Nanobody variants against the chaperone modulatory protein CbpM

The target is the chaperone modulatory protein CbpM from Gammaproteobacteria.

Target sequence: MEQASMNTTLSLQLTLEECCQLVEAPSASLVEMVEYGIVDPGGSAPRDWRFDSVALGRLRRAVRLQRELELDWQAVAVALDLLDEVGRLRAENESLRRRLLRFMEY

Starting nanobody sequence: EVQLVESGGGVVQPGGSLRLSCAASGFAFGMAYMAWYRQAAGIERELIASIRSDGSTDYVDSVKGRFTISRDNSENTMYLQMNSLRAEDTGLYYCARLRYFVRTAAYWGQGTLVTVSS

The two are predicted to dock like this:
């Protein structure tokens, strides 16, 4: 009882079926999202897949984009890939700005 | 946590062979678009071979006919069989998980060194 309670609160590990219920999407869509790299669950085969809280957040974001922009999953995958790259570039730009400002202070 | 671990690099004579391995974990490897990149000194990494989940492959011209990419989904492992090695093949070889449509690397391994010298 005590050990089971601790394991339940330490990490989220959802199955494919549980994710389908939570994001209100069919299993075929989630399999497609994994294939396209929108999310990366642990496990080798669909019955073994486990989705953590980060994966669930990605799924919710993907479903939101698909619904709001009326995109197919290919377009969602491309959009998310581009958003990730924009985020990386913004972080790199901010890092370079901080280094330049330190250099200019002398 | 995604991990990609390359192995099988070493020193080999011109005309020799090596087989590289990439052990993957932390993602659905059987669904993944995977690739090998190579980096020679002073040059940017280049994609040299890729393999889709259905087993279809692509190669750059400089390695066609000499290198074979393959995968074993039951072992979560990708391979690169390198034959007829040349001095210009010397470099670090990286395993990568490709983004499906834009074909840029989402994750990288640490690389394994291949040196072709007599």
């Amino acid at each position: 009882m005590e050990q089971a309670s601790m394991n339940t609160t330490l990490s989220l590990q959802l199955t494919l079926e549980e994710c389908c219920q939570l994001v209100e999407a069919p299993s075929a869509s989630l399999v497609e999202m994994v294939e396209y790299g929108i999310v990366d669950p642990g496990g080798s085969a669909p019955r073994d897949w486990r989705f953590d809280s980060v994966a669930l957040g990605r799924l919710r974001r993907a479903v939101r984009l698909q619904r709001e922009l009326e995109l197919d999953w290919q377009a969602v995958a491309v959009a998310l890939d581009l958003l990730d790259e924009v985020g990386r570039l913004r972080a790199e730009n901010e890092s370079l700005r901080r280094r330049l400002l330190r250099f200019m202070e002398y | 946590e995604v991990q990609l671990v390359e192995s099988g690099g070493g020193v080999v004579q011109p005309g020799g062979s090596l087989r590289l391995s990439c052990a993957a974990s932390g993602f659905a490897f059987g669904m993944a678009y995977m690739a090998w990149y190579r980096q020679a000194a002073g040059i940017e990494r280049e994609l040299i071979a890729s393999i889709r989940s259905d087993g279809s492959t692509d190669y750059v011209d400089s390695v066609k006919g000499r290198f074979t990419i393959s995968r074993d989904n039951s072992e979560n492992t990708m391979y690169l069989q390198m034959n007829s090695l040349r001095a210009e093949d010397t470099g670090l070889y990286y395993c990568a998980r490709l983004r499906y449509f834009v074909r840029t690397a989402a994750y990288w391994g640490q690389g394994t060194l291949v040196t072709v010298s007599s």

Every structure and every effect on binding described here is computed rather than measured.

The first round makes the mutation F101T in the binder's CDR3, where the phenylalanine ring lies against Y36, Q74, A77 and V78, all on helices of the target. Should this mutation be made, recognition of the target is predicted to deteriorate sharply. The threonine variant cannot be placed reliably on CbpM, so there are no new contacts to inspect. A short, partly polar side chain probably cannot cover the largely nonpolar patch under the ring. The starting design remains the current lead.

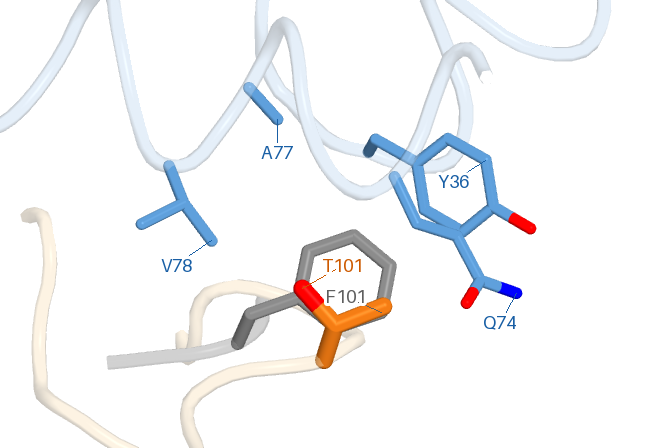
F101T beside target Y36, Q74, A77 and V78, with the old side chain in gray, the new one in orange and the target's residues in blue. Dashes in these pictures mark polar contacts in a single prediction; the description keeps to bonds found in a majority of the models.

Next is F27L in CDR1, where the binder's phenylalanine rests against D40 in a target loop. Predicted affinity following the mutation, with the current lead as reference, is more or less maintained. Leucine leans on D40 too, which suggests that this contact needs some bulk but has no particular use for an aromatic ring. The current lead keeps F27.

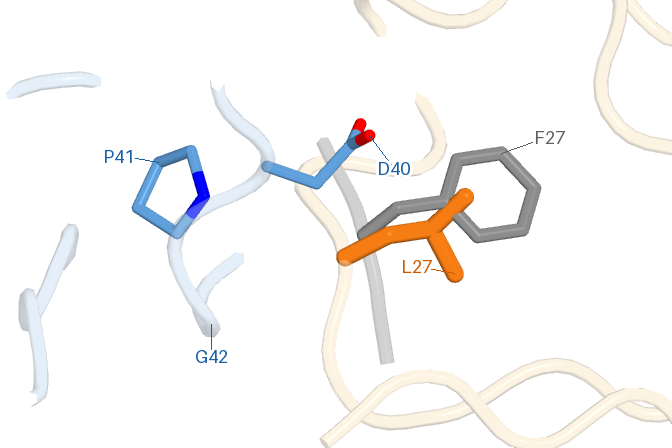
F27L with target residues D40, P41 and G42.

R97H changes a CDR3 arginine that forms a salt bridge with that same target residue, D40. The binder bearing R97H is expected to stick less well than the current lead, and its position on the target becomes uncertain. Histidine is shorter than arginine and mostly uncharged at neutral pH, so the likely cost is the ion pair. The arginine stays.

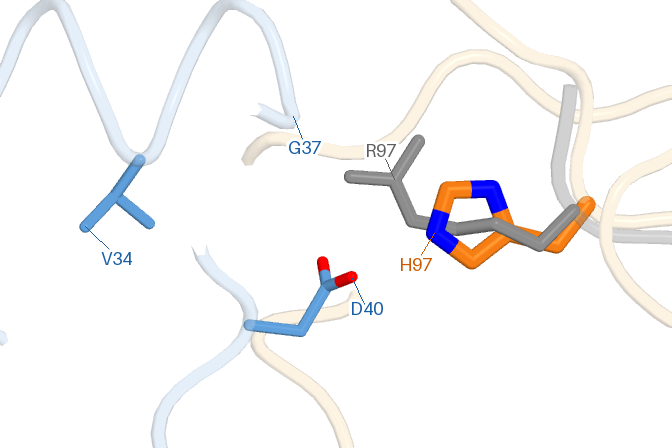
R97H with target residues V34, G37 and D40.

Round four returns to binder position 101 with F101A, removing the ring that touches target Y36, Q74, A77 and V78. Versus the current lead, the variant is predicted to bind worse and is set aside. No dependable bound arrangement emerges. Alanine is nonpolar, so the trouble here seems to be lost surface, with a methyl group leaving most of the patch uncovered.

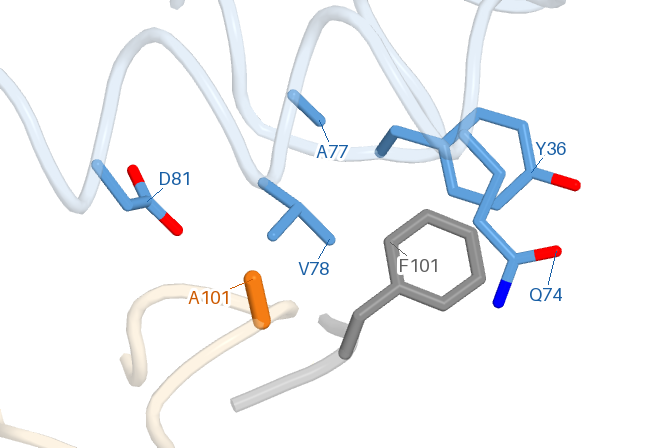
F101A with target residues Y36, Q74, A77, V78 and D81.

R99F replaces another CDR3 arginine, which lies along target D81 and pairs with its charge. Should phenylalanine take its place, modelled recognition will fall steeply. The complex is too uncertain to read contacts from, but the chemistry offers an explanation: a rigid, neutral ring is a poor partner for a carboxylate that previously had a flexible cation beside it. R99 is retained.

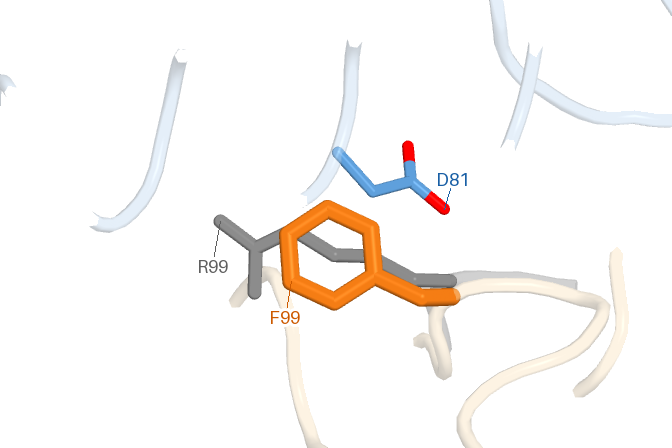
R99F beside target residue D81.

A28I is a mutation in CDR1. The binder's alanine touches target W49, and its backbone makes a hydrogen bond to the backbone of target P41. Computed affinity following A28I decreases greatly relative to the current lead, and the variant has no well-defined binding mode. Isoleucine may be hard to accommodate with the loop held as it is in this design, although there are no contacts to confirm that. The mutation is dropped.

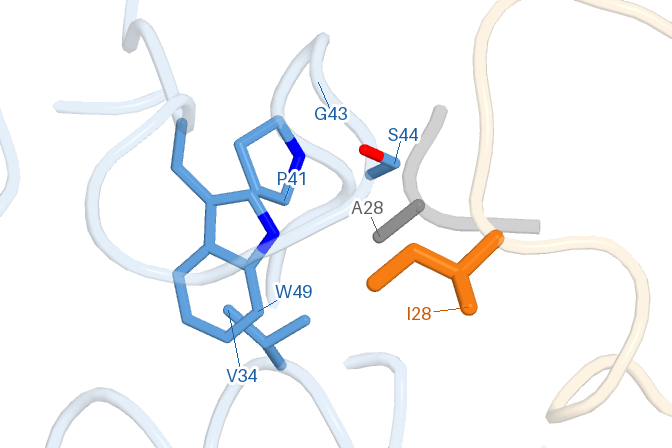
A28I with target residues V34, P41, G43, S44 and W49.

V102L lengthens by one carbon a CDR3 side chain that sits against target D81. The binder bearing V102L is predicted to hold the target far better than the current lead. Leucine now meets target L82, trading an acidic neighbour for a hydrophobic one. Elsewhere in the loop, binder R99 gains a salt bridge to target E85, and binder Y100 gains a hydrogen bond to target E35. My reading is that the leucine pairing seats CDR3 in a way that also suits its polar groups. This variant becomes the current lead.

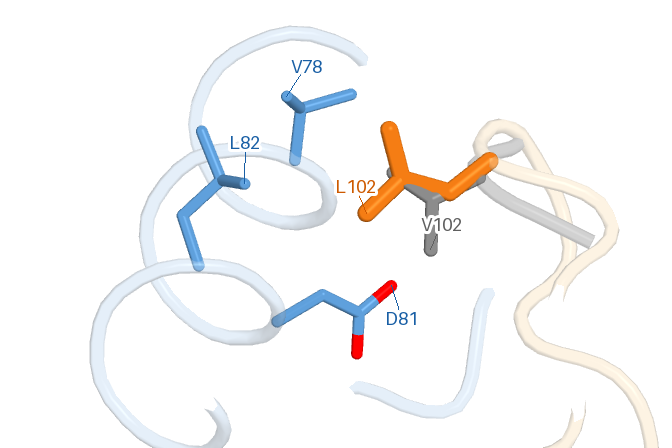
V102L with target residues V78, D81 and L82.

On that background, round eight makes A28F. The binder's alanine still touches target W49, though its backbone hydrogen bond to P41 is no longer evident. Versus the current lead, A28F binds better in the prediction. The ring keeps W49 and also reaches target V34, S44 and A45, so the gain plausibly comes from burying more surface. Size alone therefore seems not to explain the isoleucine result, which may reflect side-chain shape or the earlier background. F28 is carried forward with L102.

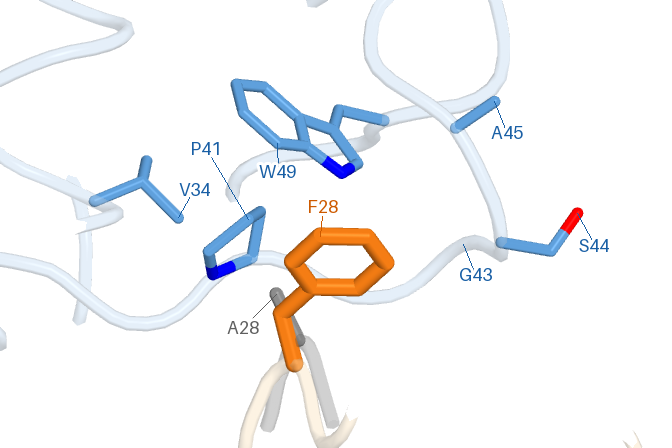
A28F with target residues V34, P41, G43, S44, A45 and W49.

S53N moves to CDR2, to a serine that has no persistent contact with the target. Should it become asparagine, recognition is expected to deteriorate severely. The variant cannot be positioned with any assurance, and the contacts do not explain why. An effect on the binder's own loop conformation is possible, but that is a guess. The serine is kept.

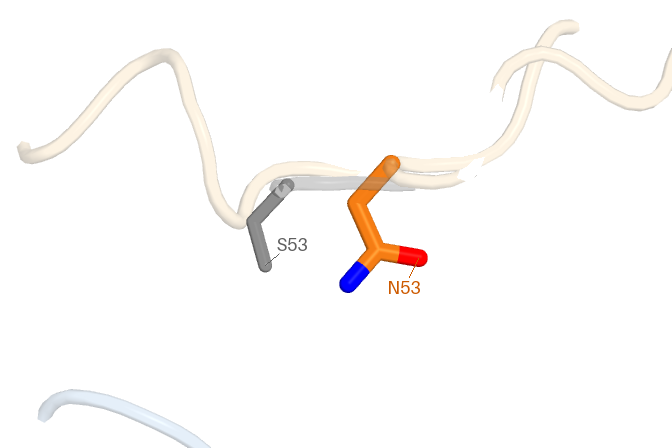
S53N, with no target residue near enough to be drawn.

F28V shrinks the CDR1 side chain that spans target V34, S44, A45 and W49. Predicted affinity following this mutation, taking the current lead as reference, increases. Valine gives up S44 and A45, holds on to V34 and W49, and picks up target P41. Its partners are now all hydrophobic, and a compact fit among them may be worth more than the ring's longer reach. Valine branches at the beta carbon just as isoleucine does, so branching alone cannot account for A28I either. The current lead now carries V28 and L102.

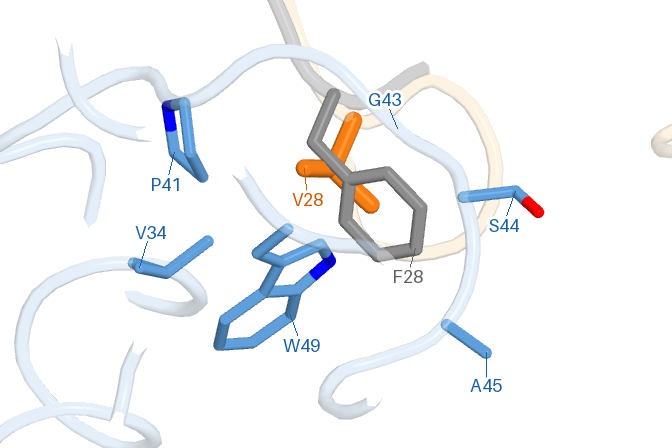
F28V with target residues V34, P41, G43, S44, A45 and W49.

Round eleven makes F101A in this newer background, where the binder's ring still covers target Y36, Q74, A77 and V78. The binder bearing alanine is computed to stick far less well than the current lead, and it finds no trustworthy placement. The changes at positions 28 and 102 apparently cannot make up for the packing lost with the ring, so F101 stays.

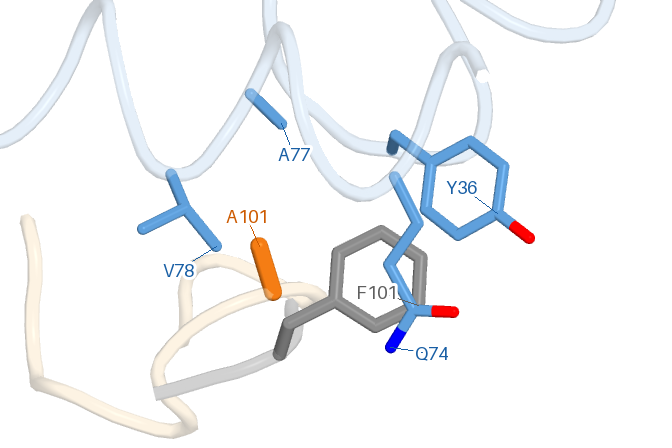
F101A with target residues Y36, Q74, A77 and V78.

F101G takes the binder's side chain away from that same helical patch altogether. Versus the current lead, the glycine variant is predicted to bind much worse, and its bound geometry is unresolved. Glycine may loosen CDR3, but the simplest account, which also covers threonine and alanine, is that a small residue cannot replace the ring's surface. The current lead is unchanged.

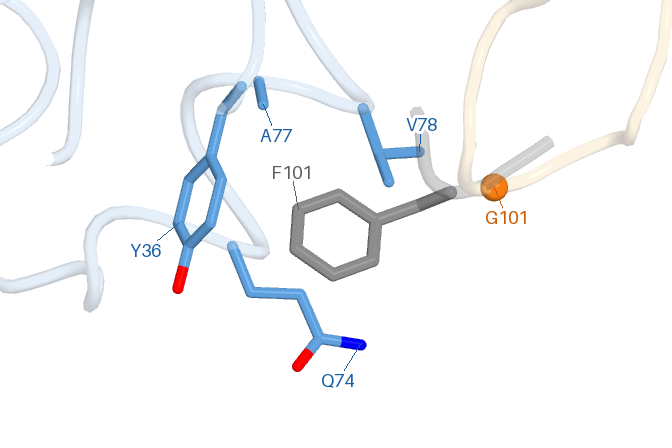
F101G laid onto the earlier design's pose, with target residues Y36, Q74, A77 and V78.

R97N puts an amide where the binder's arginine pairs with target D40. Should this exchange be made, predicted recognition will suffer badly. The modelling gives no credible complex. Asparagine can donate hydrogen bonds, but it has neither the charge nor the length of arginine, and it presumably leaves D40 without its partner. The mutation is not taken up.

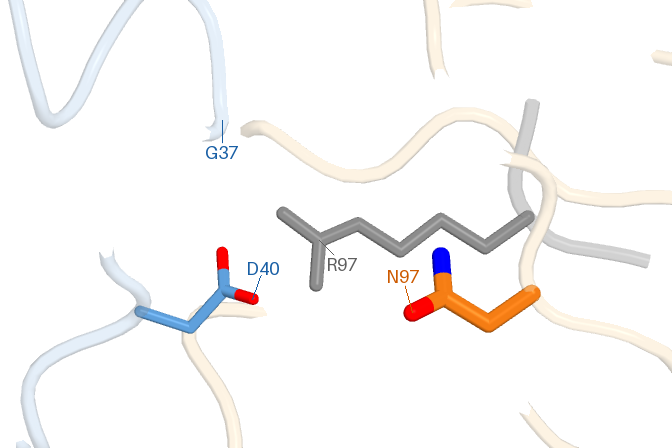
R97N with target residues G37 and D40.

Y100K alters the CDR3 tyrosine that lies against target E35 and Y36 and is hydrogen bonded to E35. Modelled affinity following Y100K decreases relative to the current lead. Lysine still touches Y36, and binder M31 gains a contact with target V34, but position 100 loses both its packing and its hydrogen bond with E35. One might expect lysine to pair with that glutamate, yet no salt bridge appears. The rigid ring probably supplies surface and positions its hydroxyl in a way that a flexible chain cannot match. Y100 is retained.

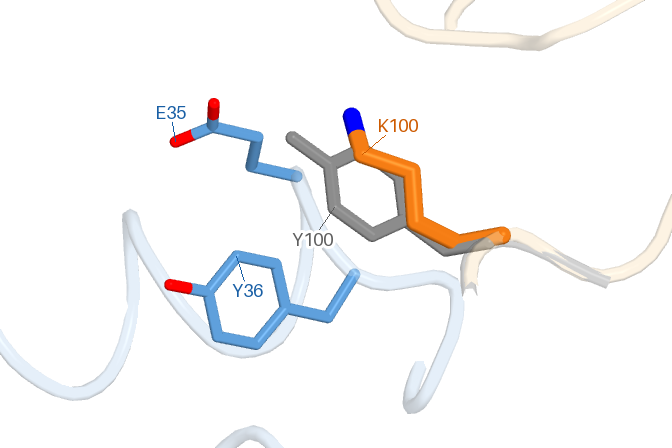
Y100K with target residues E35 and Y36.

L102W puts an indole in place of the binder leucine that rests on target L82. The binder bearing L102W is expected to grip the target far more weakly than the current lead, and how it would sit is unclear. Since leucine outperforms both the smaller valine and the larger tryptophan, the site seems to have a preferred size and shape, with enough length to reach L82 but perhaps little room to spare. Leucine stays.

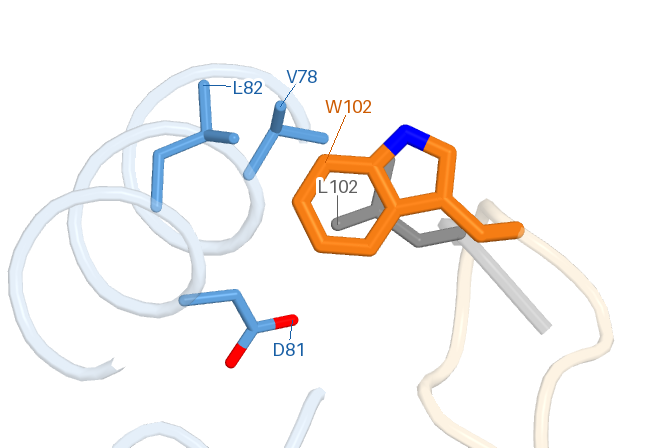
L102W with target residues V78, D81 and L82.

R97T is another substitution of the binder arginine that bridges to target D40. Versus the current lead, it binds far worse in the calculation, with no reliable orientation on the target, and is discarded. Histidine, asparagine and threonine all offer polar groups, and all fall short of arginine. That points to a need for positive charge on a long side chain, although these variants do not separate charge from reach.

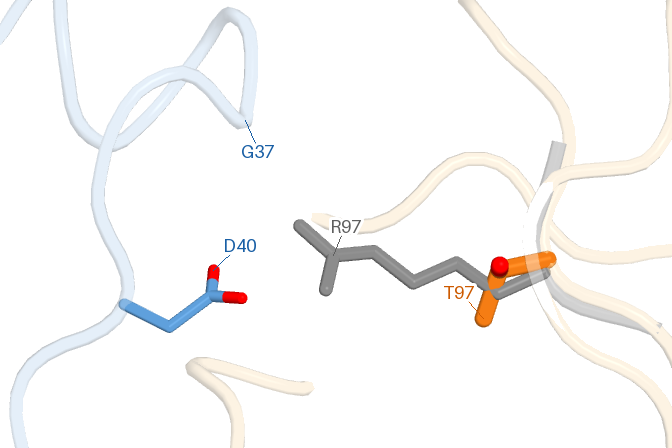
R97T laid onto the earlier design's pose, with target residues G37 and D40.

M31Y changes the CDR1 methionine, which in the current lead touches target E35 and W49. Should tyrosine be put here, recognition is predicted to continue essentially unaltered. The ring keeps both contacts and adds target V34, but the addition brings no clear advantage. The position seems able to take either a flexible or an aromatic side chain of some bulk, and M31 is kept.

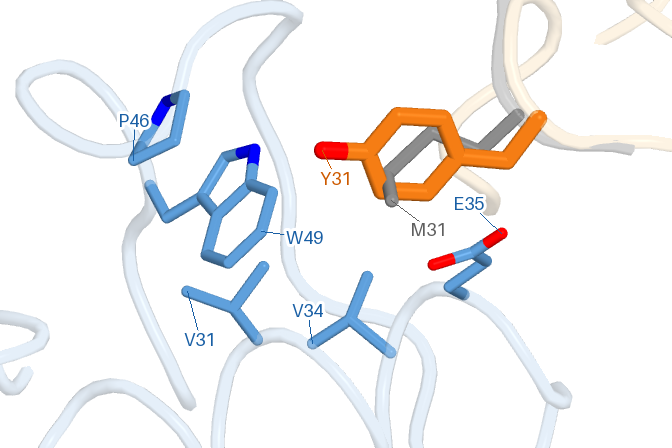
M31Y with target residues V31, V34, E35, P46 and W49.

The best design overall is the one from round ten. It differs from the start by A28V and L102 in place of V102, and it is predicted to bind far better.

Final nanobody sequence: EVQLVESGGGVVQPGGSLRLSCAASGFVFGMAYMAWYRQAAGIERELIASIRSDGSTDYVDSVKGRFTISRDNSENTMYLQMNSLRAEDTGLYYCARLRYFLRTAAYWGQGTLVTVSS

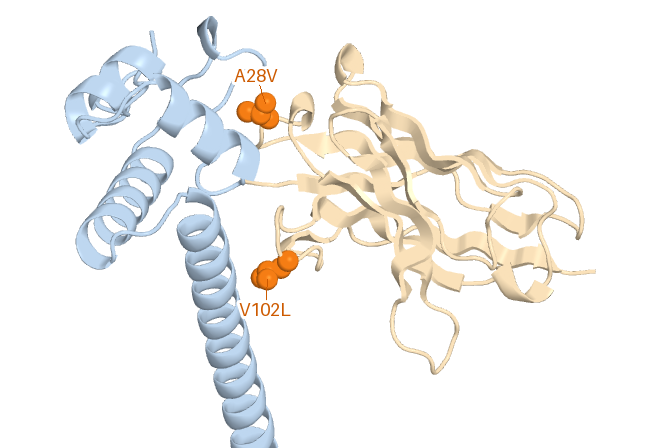
The whole final complex, with the target in pale blue, the binder in pale orange and the side chains that differ from the start, V28 and L102, as orange spheres.

In this confidently modelled complex, CDR3 lies mainly across the helices of CbpM, while CDR1 meets V34, E35 and the nearby loop. In CDR3, the predictions favor a large hydrophobic ring at binder position 101, covering target Y36, Q74, A77 and V78, and a leucine at 102 to reach target L82. At binder position 100 they favor tyrosine, which both packs against target E35 and Y36 and hydrogen bonds to E35. They also favor arginines facing the target's acidic residues, with binder R97 paired to D40, and binder R99 lying on D81 and paired to E85, despite the like charge of target R88 close by.

In CDR1, the predictions favor a compact valine at position 28, among target V34, P41 and W49, with phenylalanine next best. Binder positions 27 and 31 look more forgiving, since leucine and tyrosine, respectively, do about as well as the original residues. The changes to avoid in the binder, on this computed evidence, are small residues at 101, loss of the arginine at 97 or 99, lysine at 100 and tryptophan at 102. Isoleucine at 28, tried only in the starting background, and asparagine at 53 are also strongly disfavored, for reasons that the contacts leave open.